# Minibinder designs against a putative PTS sugar transporter subunit IIA

The target is the putative PTS system sugar transporter subunit IIA from Ichthyocystis.

Target sequence: MSILSELLPPANVLVDVEVNSVKKLFELMGVFFENRYSLSKDVVYQALFARERLGSTMLAKSSGWAMPHAVITSISEVLCGLVLLRNSIVFDQRGWRASVFLFVLIPPSWRDRVSCVYNEWRLLSEQKDVVETVEGMDNPSALYQYLFHFSSN

Starting binder, the first baseline: DDDDDEEELRELAEELIEILERIEKNGGSDKEYKELKSVFRKMVKKSEDNEDFSMQDYQDLIIDFFEEIGNDRLEYLFHLFMIYLAFE

Predicted structure:
Amino acid sequence: MSILSELLPPANVLVDVEVNSVKKLFELMGVFFENRYSLSKDVVYQALFARERLGSTMLAKSSGWAMPHAVITSISEVLCGLVLLRNSIVFDQRGWRASVFLFVLIPPSWRDRVSCVYNEWRLLSEQKDVVETVEGMDNPSALYQYLFHFSSN
Amino acid sequence: DDDDDEEELRELAEELIEILERIEKNGGSDKEYKELKSVFRKMVKKSEDNEDFSMQDYQDLIIDFFEEIGNDRLEYLFHLFMIYLAFE
């Protein structure tokens, strides 16, 4: 059983998203988490940027995938959002671009378990066939099903 | 001045790399993790004191080194350490 399939609701998968900067992306996701979970968008935005200023959360640069994350003390469960951009954006100071983002808001109680989330996302990002297949998807249900298969067969 | 600051930036990055190499070899202990946090706090202070250097500059040096030697395990450990710092 995939940990991400347990933590990420299909409704939190966004595809064909149009933003042109990290600032706009983080603003969009601040609003998203505010609307879905009644969090302060400013708290979410500031926490994500504070982490990003310590060094880009981009995974392998050739993948174009990232895992922006922050600890939010007011939540009791992990909150995830998956975003696929229509067009990649520059996501680090050296001009590397990213288009696939797993946003992870982490409750303090998950300190000893957060590595499982990172490990699964990183391993997916390292599979070239997965990265190529995800590129260009425009249907959130298809993306979710592709990444997080539930096969009994 | 600027040359001295760039060398100190490199020296801190090298120190962090050496600690990660010990963690990879030995599996890590409270001592090594405390050393990592200490070096990281020095990096943060240096970036705050010198507007020409950012935490991204340290990350770039560290990741470039791991890519040059081809050690994916060390790169993994660095990123995992950065996630654990979010709880600080």
């Amino acid at each position: 059983m995939s940990i991400l399939s347990e933590l990420l609701p299909p409704a939190n998968v966004l595809v064909d998203v149009e933003v042109n900067s990290v600032k706009k992306l983080f603003e969009l996701m601040g609003v998203f988490f505010e609307n879905r979970y009644s969090l302060s968008k400013d708290v979410v935005y500031q926490a994500l940027f504070a982490r990003e200023r310590l060094g880009s959360t981009m995974l392998a640069k050739s993948s174009g995938w990232a895992m922006p994350h922050a600890v939010i003390t007011s939540i009791s469960e992990v909150l995830c959002g998956l975003v696929l951009l229509r067009n990649s954006i520059v996501f680090d100071q050296r001009g590397w671009r990213a288009s696939v983002f797993l946003f992870v808001l982490i409750p303090p109680s998950w300190r000893d378990r957060v590595s499982c989330v990172y490990n699964e996302w990183r391993l997916l990002s390292e599979q070239k066939d997965v990265v190529e297949t995800v590129e260009g998807m425009d249907n959130p249900s298809a993306l979710y099903q592709y990444l997080f298969h539930f096969s009994s067969n | 001045d600027d040359d001295d600051d760039e060398e100190e930036l490199r020296e801190l990055a090298e120190e962090l790399i050496e600690i990660l190499e010990r963690i990879e070899k030995n599996g890590g202990s409270d001592k090594e993790y405390k050393e990592l946090k200490s070096v990281f706090r020095k990096m943060v202070k240096k970036s705050e004191d010198n507007e020409d250097f950012s935490m991204q500059d340290y990350q770039d040096l560290i990741i470039d080194f791991f890519e040059e030697i081809g050690n994916d395990r060390l790169e993994y450990l660095f990123h995992l350490f950065m996630i654990y710092l979010a709880f600080e």

Effects on binding are judged in silico, so every structure and outcome here is computed rather than measured.

## D64I+L80F+F87A

Predicted binding is much weaker than the baseline's, and the design has no reliable pose. In the baseline, the binder's Phe87, on helix 4, is surrounded by target Val71, Ile106, Pro108, Trp110, Arg111 and Val114. Alanine probably leaves this largely hydrophobic pocket empty. However, D64I also removes a salt bridge to target Arg94, and L80F adds bulk beside target Ser115, so the blame may be shared.

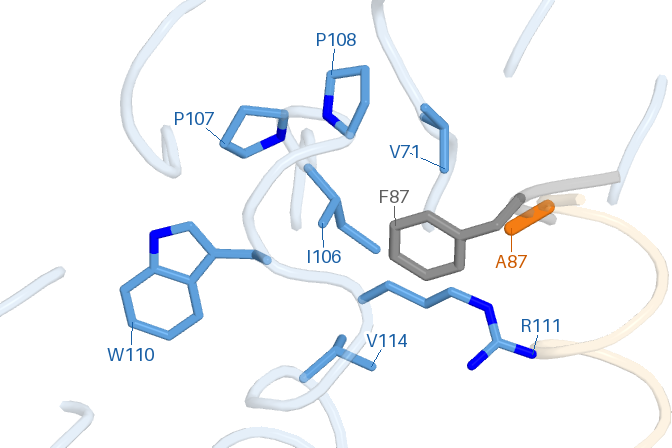
F87A laid onto the baseline's pose near target Val71, Ile106 and Trp110, with the old side chain gray, the new one orange and target residues blue. The close-ups each come from a single predicted structure, whose polar contacts are dashed; a bond that most other predictions lack is treated as absent in the text.

## F40V+H79F+L80K

This design ranks far worse and cannot be placed on the target with confidence. The binder's Phe40, on helix 2, normally rests against target Leu54, while its His79 and Leu80 meet target Tyr118 and Ser115. The changes shrink the first side chain, make the second nonpolar and give the third a charge. Burying lysine could be costly, but the cause remains open.

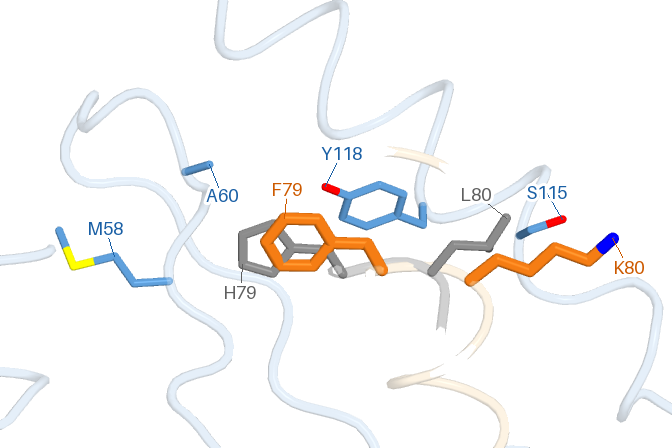
H79F and L80K with target Met58, Ala60, Ser115 and Tyr118.

## V44A+D57N+D60V

Predicted binding is sharply reduced. On helix 3, the binder's Asp57 and Asp60 both hydrogen-bond to target Gln93, and Asp60 forms a salt bridge with target Arg94. Asn57 makes no lasting contact, Val60 only packs against that loop, and Ala44 loses a slight touch on target Leu54. The binder's Glu67 picks up a salt bridge to Arg94, apparently too little to replace the polar network.

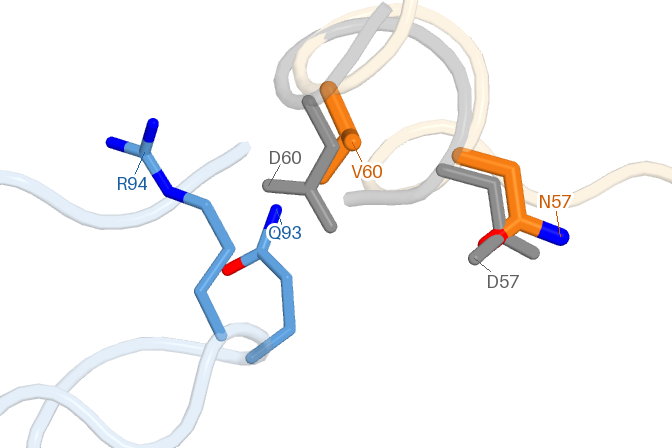
D60V and D57N with target Gln93 and Arg94.

## M55P+Y76K+I83V

The design ranks far below the baseline, with no dependable pose. All three changes alter packing residues: the binder's Met55 lies on target Leu54, its Tyr76 on target Tyr118, Asn119 and Arg122, and its Ile83 among target His69, Val114 and Tyr118. Valine is one carbon smaller than isoleucine and may fit that recess loosely, though no change is tested alone.

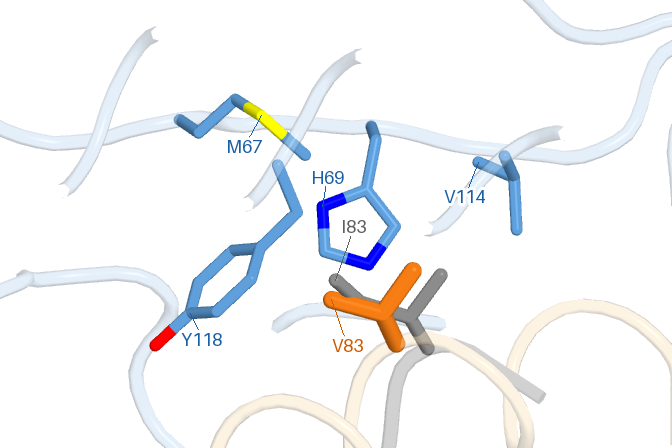
I83V with target Met67, His69, Val114 and Tyr118.

## H79L+I83M+A86I

Predicted binding is again much weaker, and the pose is uncertain. All three changes lie along one face of binder helix 4. Leucine removes hydrogen-bonding capacity next to target Tyr118, methionine puts a longer, flexible chain in Ile83's place, and isoleucine adds bulk where Ala86 just grazes target His69 and Val71. Together they may keep the helix from seating.

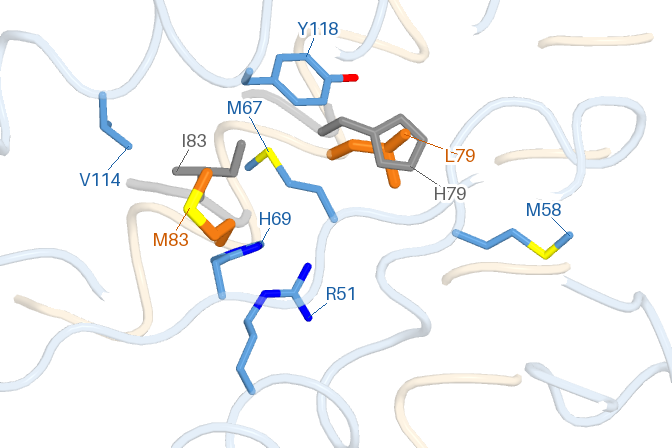
I83M and H79L laid onto the baseline's pose near target Met58, His69, Val114 and Tyr118.

## D60G+Y76F+Y84L

This combination ranks worse. The binder's Phe76 keeps tyrosine's packing but lacks the hydroxyl for a hydrogen bond to target Asn119. Its Leu84 leans on target Arg111, where Tyr84 met target Val114. Gly60 gives up the bonds to target Gln93 and Arg94, a plausible source of the decline, especially as glycine also tends to destabilize helices.

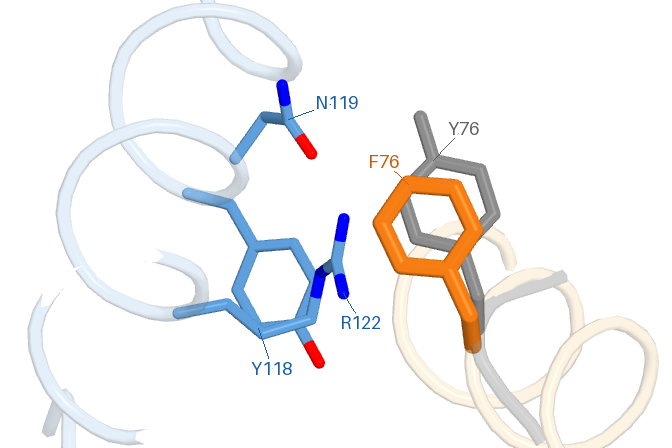
Y76F with target Tyr118, Asn119 and Arg122.

## H79K+L80E+Y84L

Predicted binding is greatly reduced. The binder's Lys79 stays on target Tyr118 and gains a hydrogen bond to the backbone of target Ser56. Its Glu80 shifts from target Ser115 to Tyr118, and its Leu84 trades packing on target Val114 for a backbone hydrogen bond to target Arg111. Meanwhile, binder Asp60 loses its salt bridge to target Arg94. That loss and the cost of pressing a carboxylate against an aromatic ring may outweigh the new bonds.

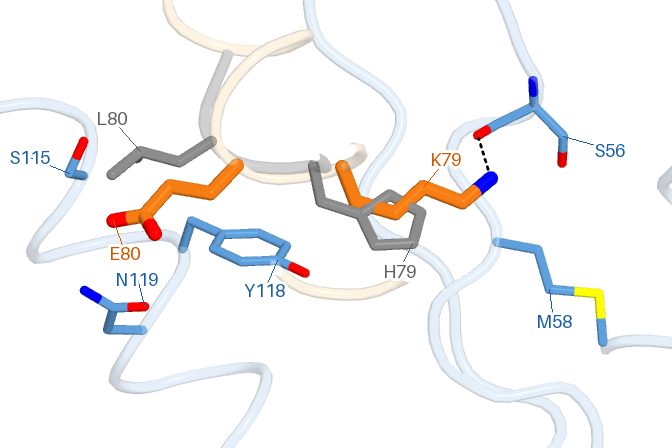
H79K and L80E with target Ser56, Met58, Ser115 and Tyr118.

## D57H+Q59L+Y84W

Against the baseline, this design ranks far worse. The binder's Gln59 packs on target Gly55 and hydrogen-bonds to the backbone of target Ser56, whereas Leu59 only brushes the region. Binder positions 57 and 60 both lose their bonds to target Gln93. Trp84 gains one to the backbone of target Arg111, which seemingly cannot offset the loosening of helix 3.

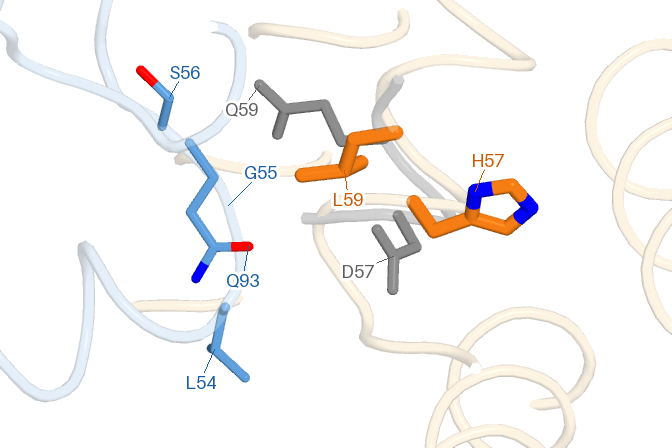
Q59L and D57H with target Leu54, Gly55, Ser56 and Gln93.

## Q56L+Y76F+F87W

Predicted binding is far weaker, and no trustworthy pose emerges. The first two changes remove side-chain groups that hydrogen-bond to target Ser56 and Asn119. Tryptophan at binder position 87 remains aromatic, but its double ring may be too large for the pocket that holds phenylalanine.

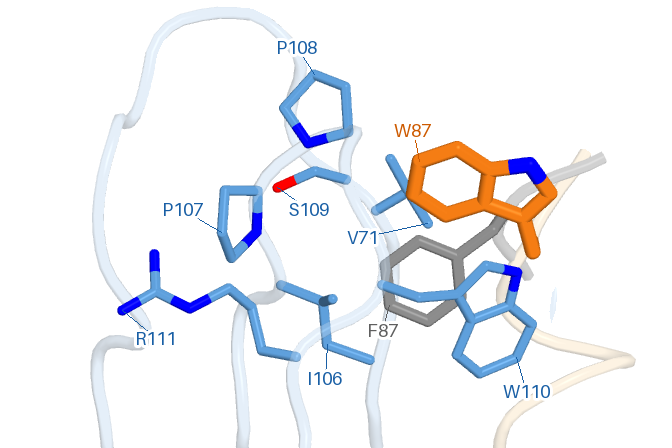
F87W with target Val71, Ile106, Pro108, Trp110 and Arg111.

## Q56A+Y84R+F87Y

This design also ranks much worse and lacks a credible pose. Tyrosine at binder position 87 would bring a hydroxyl into mostly nonpolar surroundings. Y84R replaces a ring that rests on target Val114 with a positive charge near target Arg111, and Q56A truncates a polar contact. Any of these could contribute.

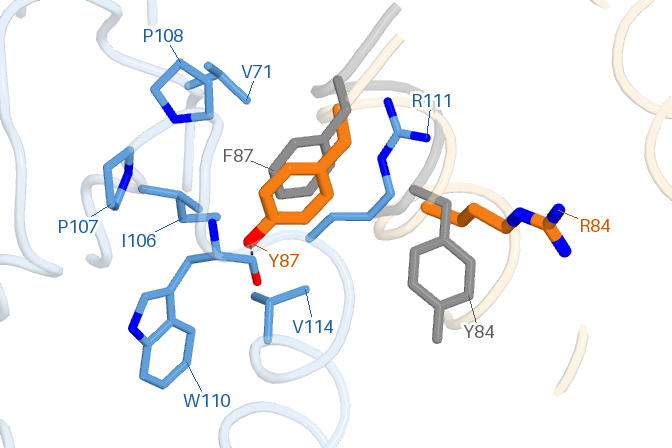
F87Y and Y84R with target Val71, Ile106, Trp110, Arg111 and Val114.

## F40E+Q59A+E67D

Predicted binding is reduced by a wide margin. The binder's Glu40 leaves target Leu54, and its Ala59 has no side-chain group to bond with the target backbone. Asp67, like the glutamate before it, hardly reaches target Lys61. Binder Met82 also loses contact with target Arg51. As with Q59L, the result suggests that position 59 needs a suitable hydrogen-bonding side chain.

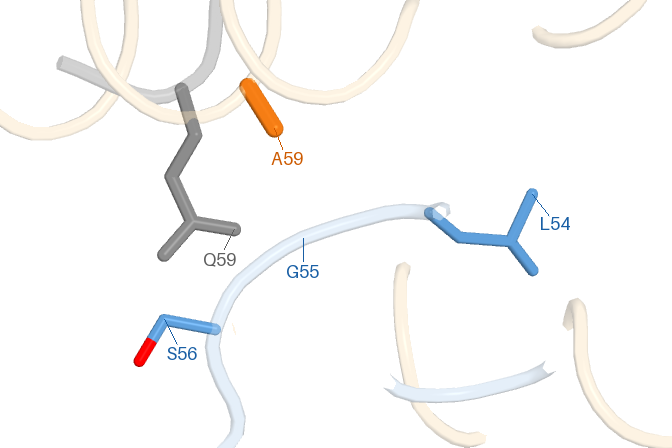
Q59A with target Leu54, Gly55 and Ser56.

## Q56E+D60E+E67G

The design ranks well below the baseline, a large drop. The binder's Glu56 still packs on target Gln93, but cannot donate glutamine's hydrogen bond to the backbone of target Ser56. Gly67 makes no stable contact. Glu60 keeps aspartate's charge yet scarcely meets target Arg94, which suggests that side-chain length matters here as well as charge.

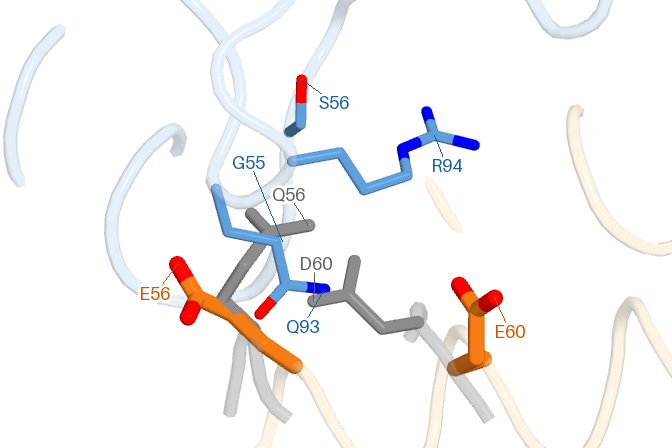
Q56E and D60E with target Gly55, Ser56, Gln93 and Arg94.

## I63M+Y76R+E88D

Predicted binding is improved, and this design becomes the baseline. The binder's Arg76 gives up tyrosine's contacts with target Tyr118 and Asn119 but forms a salt bridge with target Glu126. It still packs on target Arg122, despite their like charges. Binder Leu80 and Ala86 gain packing on target Tyr118 and Val71, respectively.

Neither Met63 nor Asp88 holds a contact with the target, so the salt bridge is a likely contributor, though it is not isolated. The earlier design with Y76K offered the same charge, but with a shorter side chain and different accompanying changes.

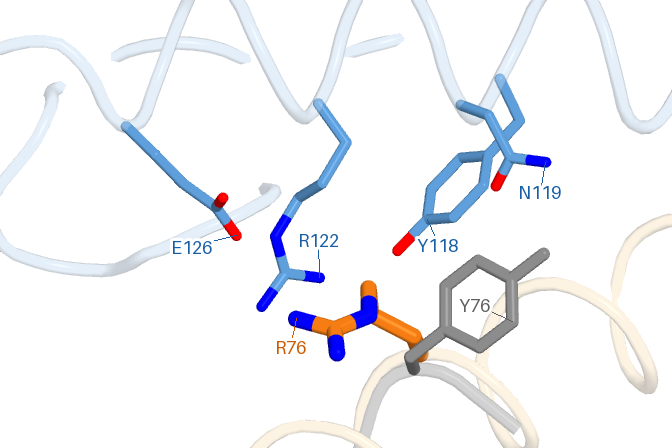
Y76R with target Tyr118, Asn119, Arg122 and Glu126.

## M55P+Q56S+H79Q

Predicted binding is stronger than the new baseline's, so these changes are also carried forward. Where histidine only packed on target Tyr118, the binder's Gln79 also hydrogen-bonds to Tyr118, target Arg122 and the backbone of target Met58. Its neutral amide can both donate and accept hydrogen bonds, a versatility that the phenylalanine, leucine and lysine tried there lack.

On helix 3, Pro55 leaves target Leu54, and Ser56 retains only packing on target Gln93. Binder Phe40 and Asp57 lose their contacts with these two residues, respectively. In exchange, binder Tyr58 bonds to the backbone of target Leu54, and binder Gln59 to that of target Arg53 and Leu54. Either set of new bonds could explain the gain. M55P also appeared in a much worse design, so a change cannot be judged from one combination.

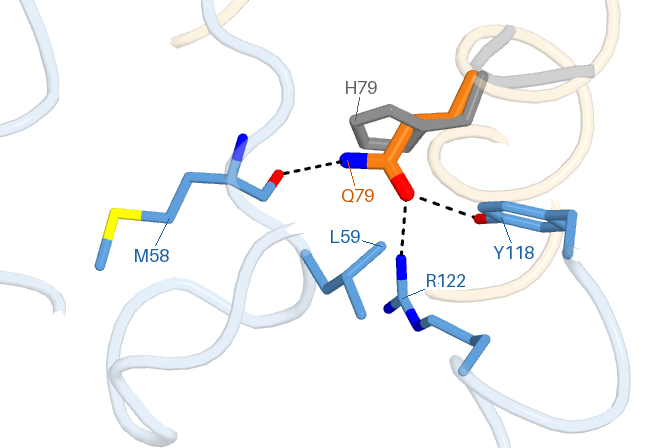
H79Q with target Met58, Leu59, Tyr118 and Arg122.

## Q59H+L80E+I83V

This design ranks far worse than the updated baseline. The binder's His59 stays on target Gly55 but loses both of glutamine's bonds to the target backbone. Glu80 and Val83 keep their predecessors' neighbors, although one adds charge and the other offers less hydrophobic surface. Binder Gln79 also loses its bond to target Arg122, hinting at a disturbance along helix 4.

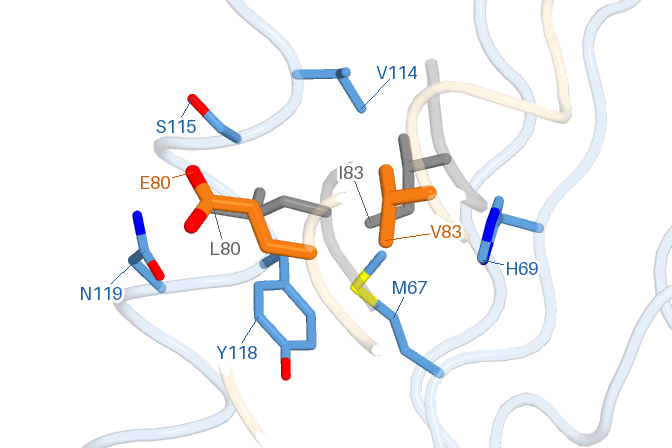
I83V and L80E with target His69, Val114, Ser115 and Tyr118.

## S38A+L80E+I83V

Predicted binding is much reduced, even with the binder's Gln59 retained. Binder position 38 has no persistent target contact before or after, which points to the other two changes without separating them. Glu80 swaps packing on target Ser115 for a hydrogen bond to target Asn119, and Val83 loses target His69. Binder Gln79 loses its bonds to target Met58 and Arg122, and binder Glu75 its salt bridge to Arg122. Leu80 and Ile83 probably help position this polar network.

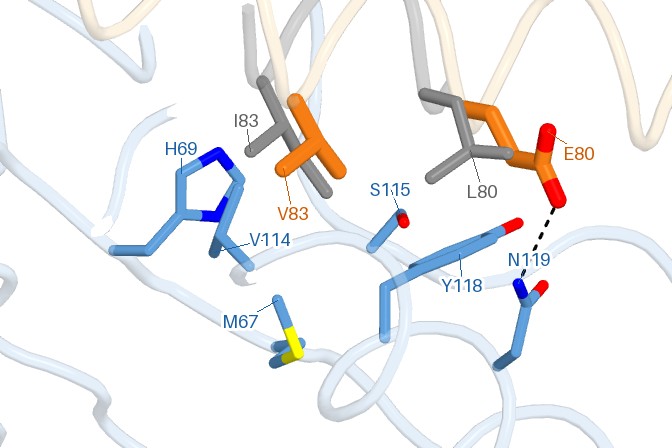
I83V and L80E with target His69, Val114, Tyr118 and Asn119.

## The resulting binder

The best design overall carries M55P+Q56S+I63M+Y76R+H79Q+E88D. It ranks better than the starting binder, and its interface is predicted with confidence.

Final sequence: DDDDDEEELRELAEELIEILERIEKNGGSDKEYKELKSVFRKMVKKSEDNEDFSPSDYQDLIMDFFEEIGNDRLERLFQLFMIYLAFD

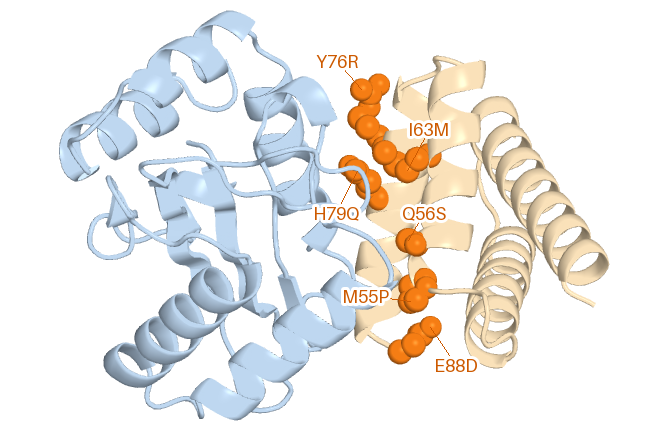
The final complex, with the target pale blue, the binder pale orange and side chains that differ from the start as orange spheres.

## What this target wants from a binder

The predictions favor a closely fitted hydrophobic face on binder helix 4: Phe87 in the pocket around target Val71, Ile106 and Trp110, with Leu80, Ile83 and Tyr84 along the target helix that carries Val114 and Tyr118. Beside these, they favor a neutral amide at binder position 79 and arginine at 76, within reach of target Glu126.

On binder helix 3, they favor Gln59 against the target backbone at Arg53 and Leu54, and Asp60 against target Gln93 and Arg94, supported by acidic side chains at binder positions 64 and 67. Positions 55 and 56 can accept proline and serine.

They argue against resizing the side chains at binder positions 83 and 87, putting a charge at 80, or replacing Gln59, Asp60 or Tyr84. Because every design combines changes, these preferences rest on recurring patterns and modelled contacts rather than on single substitutions.